The starting design is a 68-residue helical minibinder, and the model cannot place it with confidence on its target, a PPOX class F420-dependent enzyme from Actinomycetes. Every structure and outcome here is computed, and none comes from a laboratory measurement.

Target sequence: MPTPPLPPDAVELLRRPNPAVMATLRADGAPASAATWYLWQDDGRVLLNLDATRVRLGHLRRDPRVSLTVLDAESWYTHLTLVGRVVELREDHGLADIDRLSRHYGGQPYADRTSPRWSAVVEVERWHGWGEQRA

Starting design: HLTPAEREREILYRQMKAVFRMILIIAGGDRKEVLAQIEEFLAEFGNPNYREILMELYEKYFAENPNN

This is the structural model for those sequences.
Amino acid sequence: MPTPPLPPDAVELLRRPNPAVMATLRADGAPASAATWYLWQDDGRVLLNLDATRVRLGHLRRDPRVSLTVLDAESWYTHLTLVGRVVELREDHGLADIDRLSRHYGGQPYADRTSPRWSAVVEVERWHGWGEQRA
Amino acid sequence: HLTPAEREREILYRQMKAVFRMILIIAGGDRKEVLAQIEEFLAEFGNPNYREILMELYEKYFAENPNN
């Protein structure tokens, strides 16, 4: 798998509000997957945000390794996989980070103002593309 | 030819279709697990428009695949 920086075509895919699958590691080492939103940041890191009660947050607290597979919502065969690790895990005080994701994907701030949330900042170590994103 | 509102709706539909396909993969096509994953996604990131589209896709898919 190539290392960063990602090529412009890959960054353009990541900047669009495409859906993603997030994979984390359970305590027994088994993979766990869930659909998620993400935000590609200008510094090449990825912002994730989770409700404080999510099992995946517990996975990341124990083991920072994560992969993110982003599908192009407009193409059947185009996807991009990012492999990396969480380098920052912080409480989303004031819900500023989930609001960034919510505006990006849905055009509105996040509706639930009371449930605690956490942000995970992912440093990308490897990437791989298929279809129009092939390296 | 699409108005801004029609384009926004088309984009949203494509996004939710991709989310639904990912949920099908995660759930292994199991009807109960697909519904659970939809509800978890909506609890995490949802708004009323997402639920409407995801449930339409859910109902259509399992009408065409009743043994899952």

Each step mutates the binder and is compared with the baseline, the best design so far.

## Step 1: position 21

What does lysine in place of Arg21, in the binder's first helix, do?

Result: Predicted binding is about the same. The mutation keeps the positive charge, and neither version has a reliable placement from which to read contacts. The starting design remains the baseline.

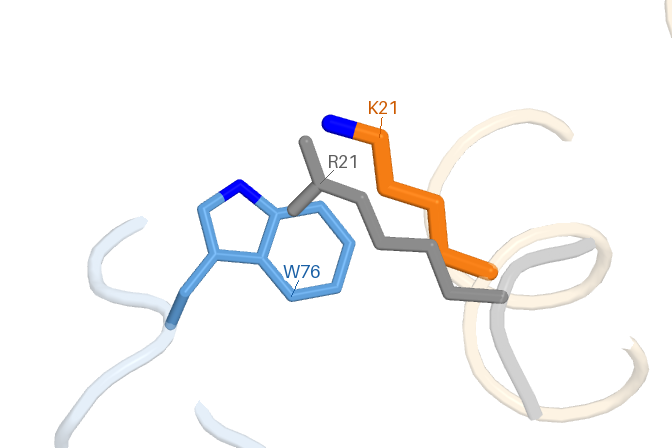
Lysine (orange) in place of Arg21 (gray), with the target's Trp76 (blue). Dashes in these pictures mark polar contacts in a single prediction; the description keeps to bonds found in a majority of the models.

## Step 2: position 14

How does leucine in place of Arg14, also in the first helix, fare?

Result: Predicted affinity hardly moves. Trading a charged side chain for a hydrophobic one leaves the binder's placement uncertain, and Arg14 stays.

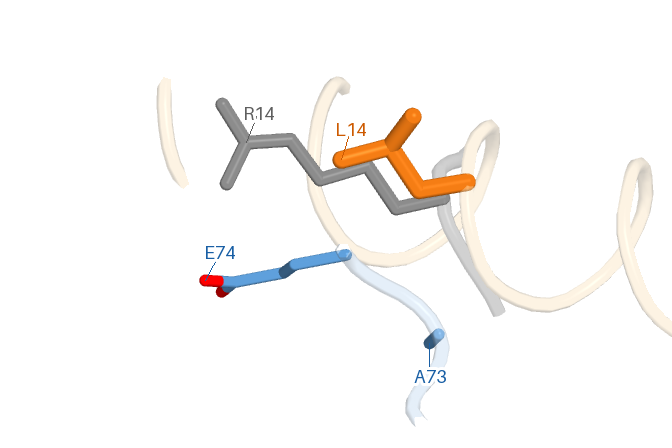
Leucine in place of Arg14, with the target's Ala73 and Glu74.

## Step 3: position 44

What follows from aspartate in place of Glu44, in the second helix?

Result: The design is far more likely to bind, by the model, and becomes the baseline. It now sits in a definite position. Asp44 forms salt bridges with the target's Arg56 and Arg117, rests against Arg54 and hydrogen-bonds to the backbone of Asp51. Its own backbone bonds to the target's Tyr110 and Arg117. These contacts do not explain why glutamate, equally charged and one carbon longer, fares so differently.

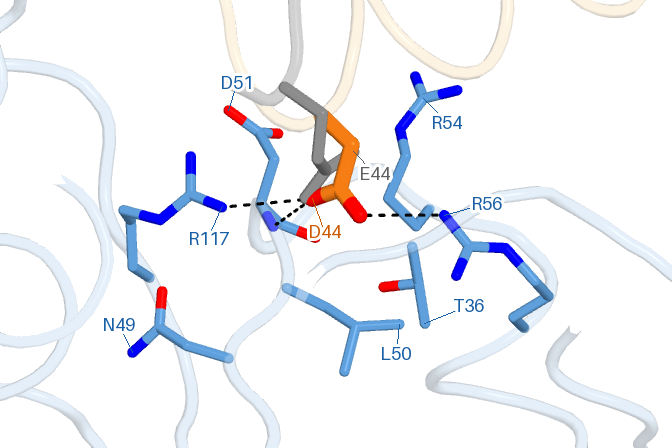
Aspartate in place of Glu44, with the target's Asp51, Arg54, Arg56 and Arg117.

## Step 4: position 44

Does glutamine in place of Asp44 make a difference?

Result: Predicted binding is essentially unchanged, so Asp44 stays. The neutral amide gives up the salt bridges but keeps the hydrogen bonds to the target's Asp51, Tyr110 and Arg117. It lies against the target's Leu50 and Arg54, and binder Ala43 also meets Arg54. Negative charge appears dispensable here.

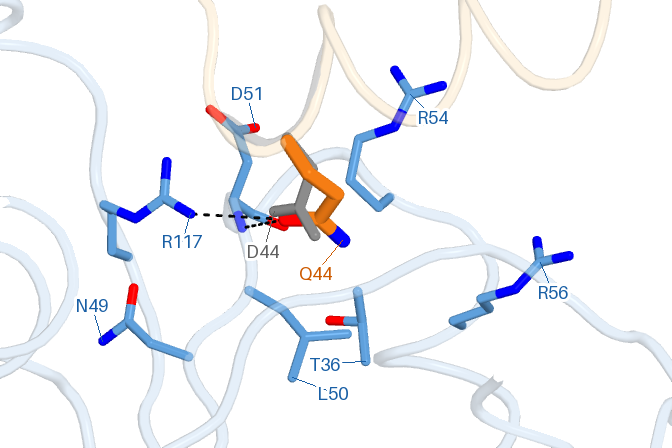
Glutamine in place of Asp44, with the target's Leu50, Asp51, Arg54 and Arg117.

## Step 5: position 45

What about glutamate in place of Phe45, next along the second helix?

Result: Predicted affinity is far lower, and Phe45 is retained. Its ring nestles against the target's Thr36, Trp37 and Ile98, whereas glutamate reaches only Trp37. Binder Asp44 also loses its bond to the target's Asp51 and trades its Arg117 salt bridge for one with Arg54. A charged group probably suits this largely nonpolar patch poorly.

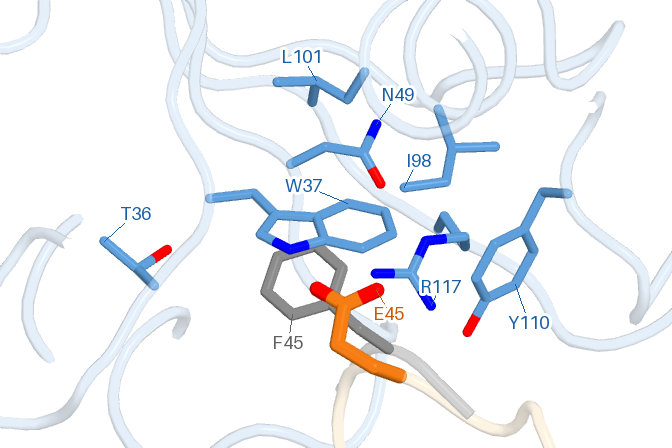
Glutamate in place of Phe45, with the target's Thr36, Trp37 and Ile98.

## Step 6: position 41

How does the design respond to tryptophan in place of Phe41, in the second helix?

Result: Predicted binding is weaker, so Phe41 stays. Either side chain contacts the target's Ala35 and Trp37, but with tryptophan, binder Val19 leaves the target's Pro19, and binder Glu40 and Asp44 lose salt bridges to the target's Arg56 and Arg117, respectively. The bulkier ring may nudge the surrounding interface out of position.

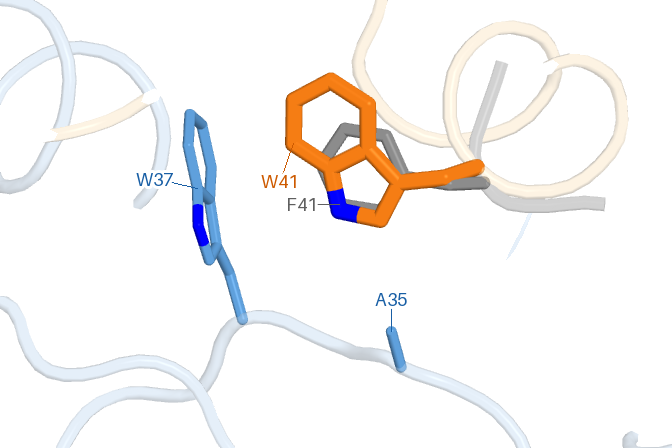
Tryptophan in place of Phe41, with the target's Ala35 and Trp37.

## Step 7: position 22

What happens with alanine in place of Met22, in the first helix?

Result: Predicted affinity is higher, and Ala22 joins the baseline. Methionine lies against the target's Pro19, Ala20 and Val21, while alanine only grazes Val21, Ala35 and Leu71. Binder Val19 shifts from the target's Pro19 to Trp37, and binder Ile25 reaches the target's Leu71. A smaller side chain may let the helix settle more comfortably against the target's strands.

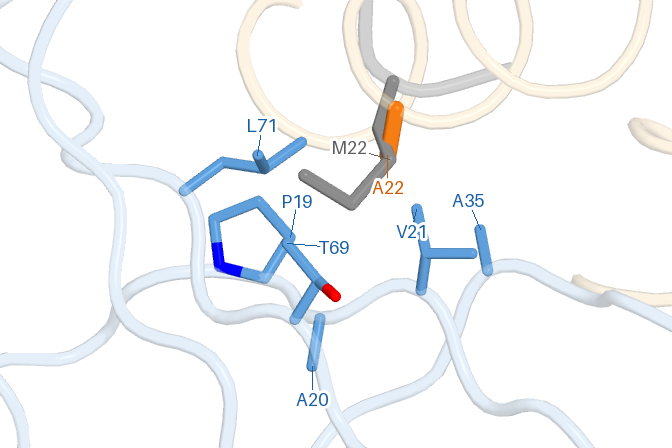
Alanine in place of Met22, with the target's Pro19, Ala20, Val21, Ala35 and Leu71.

## Step 8: positions 8, 12 and 19

What comes of glutamine in place of Glu8, aspartate in place of Leu12 and phenylalanine in place of Val19, all in the first helix?

Result: Together they give stronger predicted binding, and all are carried forward. Gln8 keeps glutamate's hydrogen bond to the target's Gln108 and adds one to the backbone of Gly106, which binder Ile11 now touches. Position 12 makes no lasting contact in either form. Where valine meets only the target's Trp37, Phe19 also covers Pro19, Ala35, Thr36 and Tyr105, though binder Met16 and Ile25 lose contacts. This step cannot assign the gain to any single mutation.

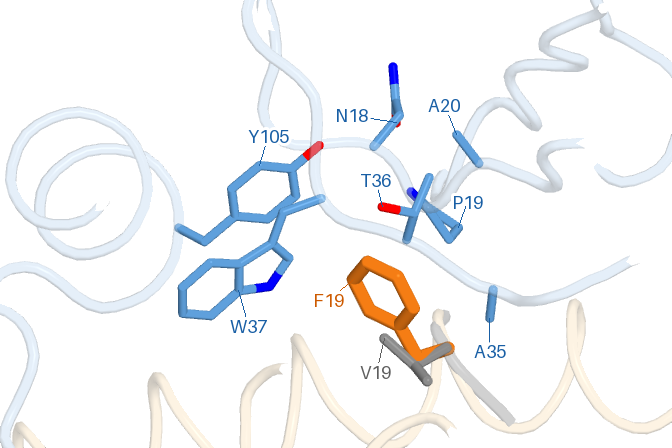
Phenylalanine in place of Val19, with the target's Pro19, Ala35, Thr36, Trp37 and Tyr105.

## Step 9: positions 26, 43 and 45

How does alanine in place of Ile26, in the first helix, combine with valine in place of Ala43 and tyrosine in place of Phe45, in the second?

Result: By the model, the design is about as likely to bind, and none is kept. Tyr45 preserves the ring's packing and adds hydrogen bonds with the target's Thr36, Asn49 and Tyr110. Val43 presses on the target's Asp51 and Arg54, which alanine only brushes. Ala26 keeps the target's Ser33 and Ala34 but loses Val21 and Ala35. Gains and losses may cancel.

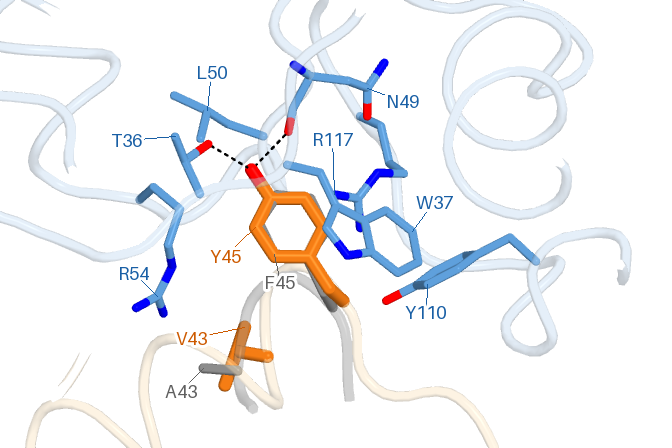
Tyrosine in place of Phe45 and valine in place of Ala43, with the target's Thr36, Trp37, Asn49, Arg54 and Tyr110.

## Step 10: position 11

Does threonine in place of Ile11, in the first helix, change the prediction?

Result: Predicted affinity stays level, and Ile11 remains. Both side chains touch the target's Gly106. Elsewhere, some hydrogen bonds come and others go: binder Asn47 gains one to the target's Ser102, while binder Gln8 loses its bond to the target's Gln108. This position seems to tolerate a smaller, polar residue.

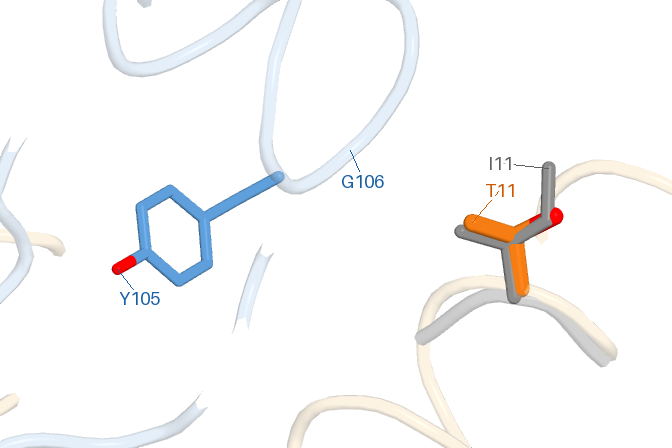
Threonine in place of Ile11, with the target's Tyr105 and Gly106.

## Step 11: position 41

What is the effect of aspartate in place of Phe41?

Result: The model rates the design far less likely to bind, and the mutation is dropped. The ring's packing against the target's Ala35 and Trp37 gives way to glancing contact with Ala34 and Arg56. Binder Glu40 loses its salt bridges to the target's Arg54 and Arg56, and binder Gln37 its bond to the target's Ser33. Taken with step 6, this suggests a site suited to a hydrophobic group of phenylalanine's size.

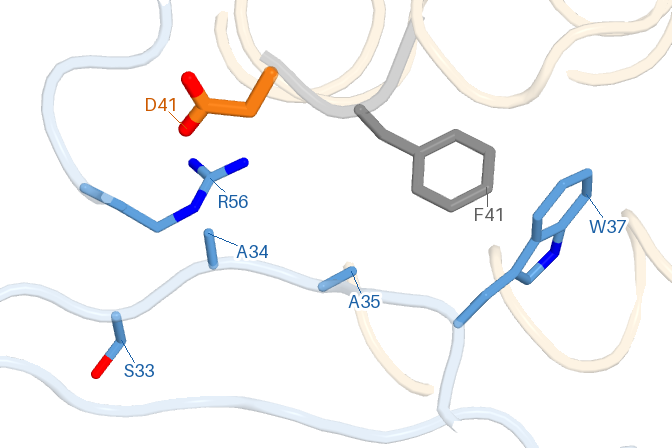
Aspartate in place of Phe41, with the target's Ala34, Ala35, Trp37 and Arg56.

## Step 12: positions 18, 19 and 21

What if the first helix carries arginine in place of Ala18, isoleucine in place of Phe19 and lysine in place of Arg21?

Result: There is little change in predicted binding, and the baseline stands. Arg18 keeps alanine's contact with the target's Pro19 and adds packing with Ala73, a salt bridge to Glu74 and a bond to the Pro17 backbone. Ile19 retains only the target's Ala35 and Trp37. Lys21 still meets the target's Trp76 but lacks arginine's bond to the Asp72 backbone. The new contacts may simply offset those lost.

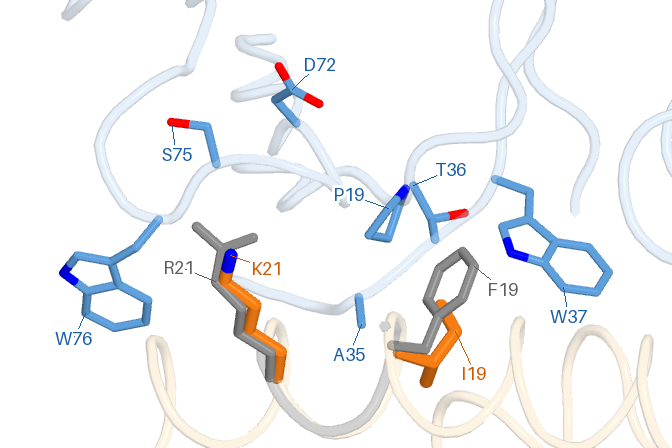
Isoleucine in place of Phe19 and lysine in place of Arg21, with the target's Ala35, Trp37, Asp72 and Trp76.

## Step 13: position 50

How does leucine in place of Tyr50, in the third helix, compare?

Result: Predicted affinity is similar, and Tyr50 stays. Tyrosine leans on the target's Trp37, while leucine makes no consistent contact. Binder Gln15 now touches that tryptophan, which may compensate.

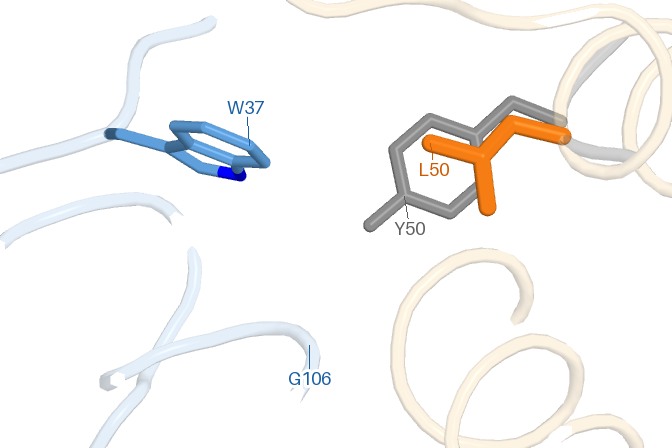
Leucine in place of Tyr50, with the target's Trp37 and Gly106.

## Step 14: positions 26, 44 and 50

What do threonine in place of Ile26, lysine in place of Asp44 and tryptophan in place of Tyr50, one in each helix, do together?

Result: Predicted binding is far weaker, and all three are dropped. The model no longer places the binder reliably, so there are no new contacts to read. Lysine could be repelled by the target's Arg54, Arg56 and Arg117, which surround Asp44 in the baseline. However, the added polarity at position 26 or bulk at position 50 could also be responsible.

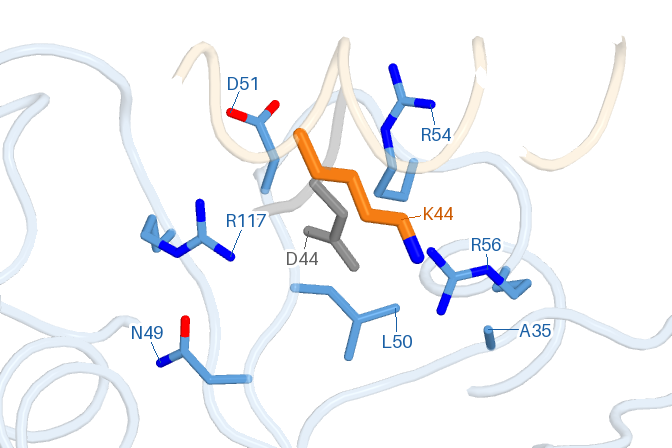
Lysine in place of Asp44, overlaid on the baseline's pose, with the target's Asp51, Arg54, Arg56 and Arg117.

## Step 15: position 44

Where does leucine in place of Asp44 leave the design?

Result: It is about equally likely to bind, by the model, and Asp44 remains. Leucine forfeits the salt bridges and the bond to the target's Asp51, but fits against Leu50 and Arg54, and its backbone still bonds to Tyr110 and Arg117. As with glutamine, packing and backbone hydrogen bonds seem sufficient without a charge.

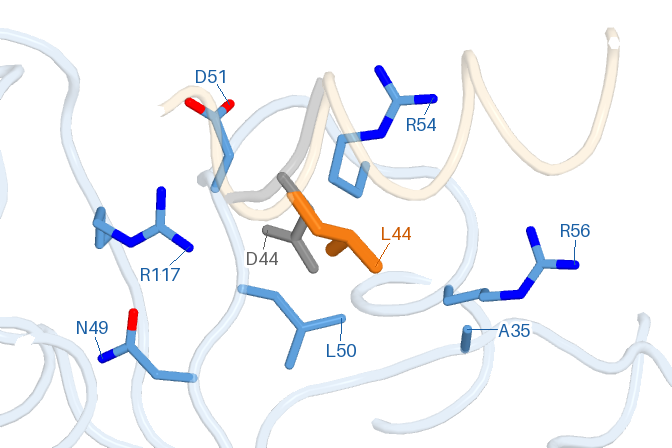
Leucine in place of Asp44, with the target's Leu50, Asp51, Arg54 and Arg117.

## Step 16: position 19

What does valine in place of Phe19, restoring the starting residue, do?

Result: Predicted affinity is much the same, and Phe19 stays. Valine only skims the target's Pro19, Ala35 and Trp37, but binder Met16, Ile25 and Ala43 pick up contacts with the target's Trp37, Leu71 and Arg54, respectively. Despite the ring's broad reach, the gain in step 8 probably owes more to Gln8, Asp12 or both.

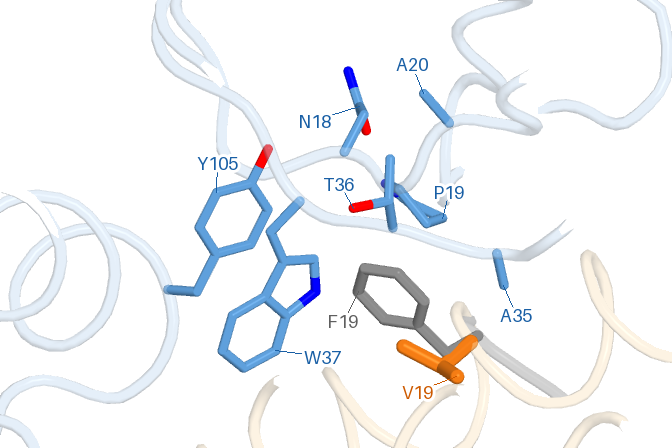
Valine in place of Phe19, with the target's Pro19, Ala35, Trp37 and Tyr105.

## The overall best

The best design comes from step 8 and is far more likely to bind than the start, by the model. It carries the mutations to Gln8, Asp12, Phe19, Ala22 and Asp44.

Final design: HLTPAERQREIDYRQMKAFFRAILIIAGGDRKEVLAQIEEFLADFGNPNYREILMELYEKYFAENPNN

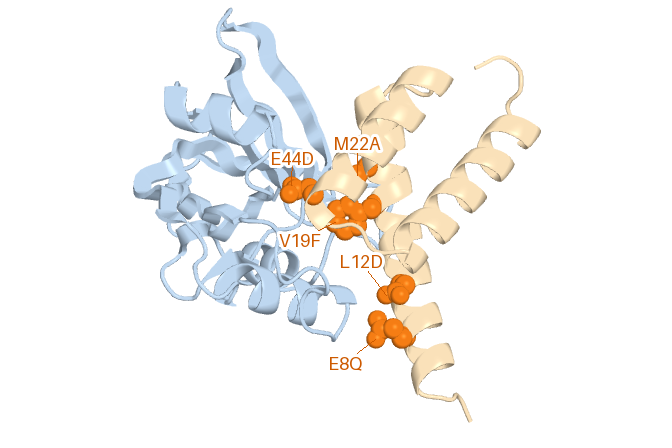
The whole final complex, with the target pale blue, the binder pale orange and the side chains that differ from the start as orange spheres.

## What does this target want from a binder?

The predictions favor an interface anchored by the binder's second helix. Phe41 and Phe45 supply rings that meet the target around Trp37. Phenylalanine is the best residue tried at position 41, while position 45 also seems to accept tyrosine, tried only in combination. Position 44 bonds through its backbone to the target's Tyr110 and Arg117, and takes aspartate, glutamine or leucine about equally well.

In the first helix, the predictions favor small alanine over methionine at position 22, and probably Gln8, Asp12 or both. Binder positions 11, 19 and 50 are more forgiving, and extra contacts alone do not guarantee higher predicted affinity.

The predictions argue against aspartate or tryptophan at position 41 and glutamate at positions 44 or 45. Lysine at position 44, beside the target's arginines, is also suspect, though it is never tried alone.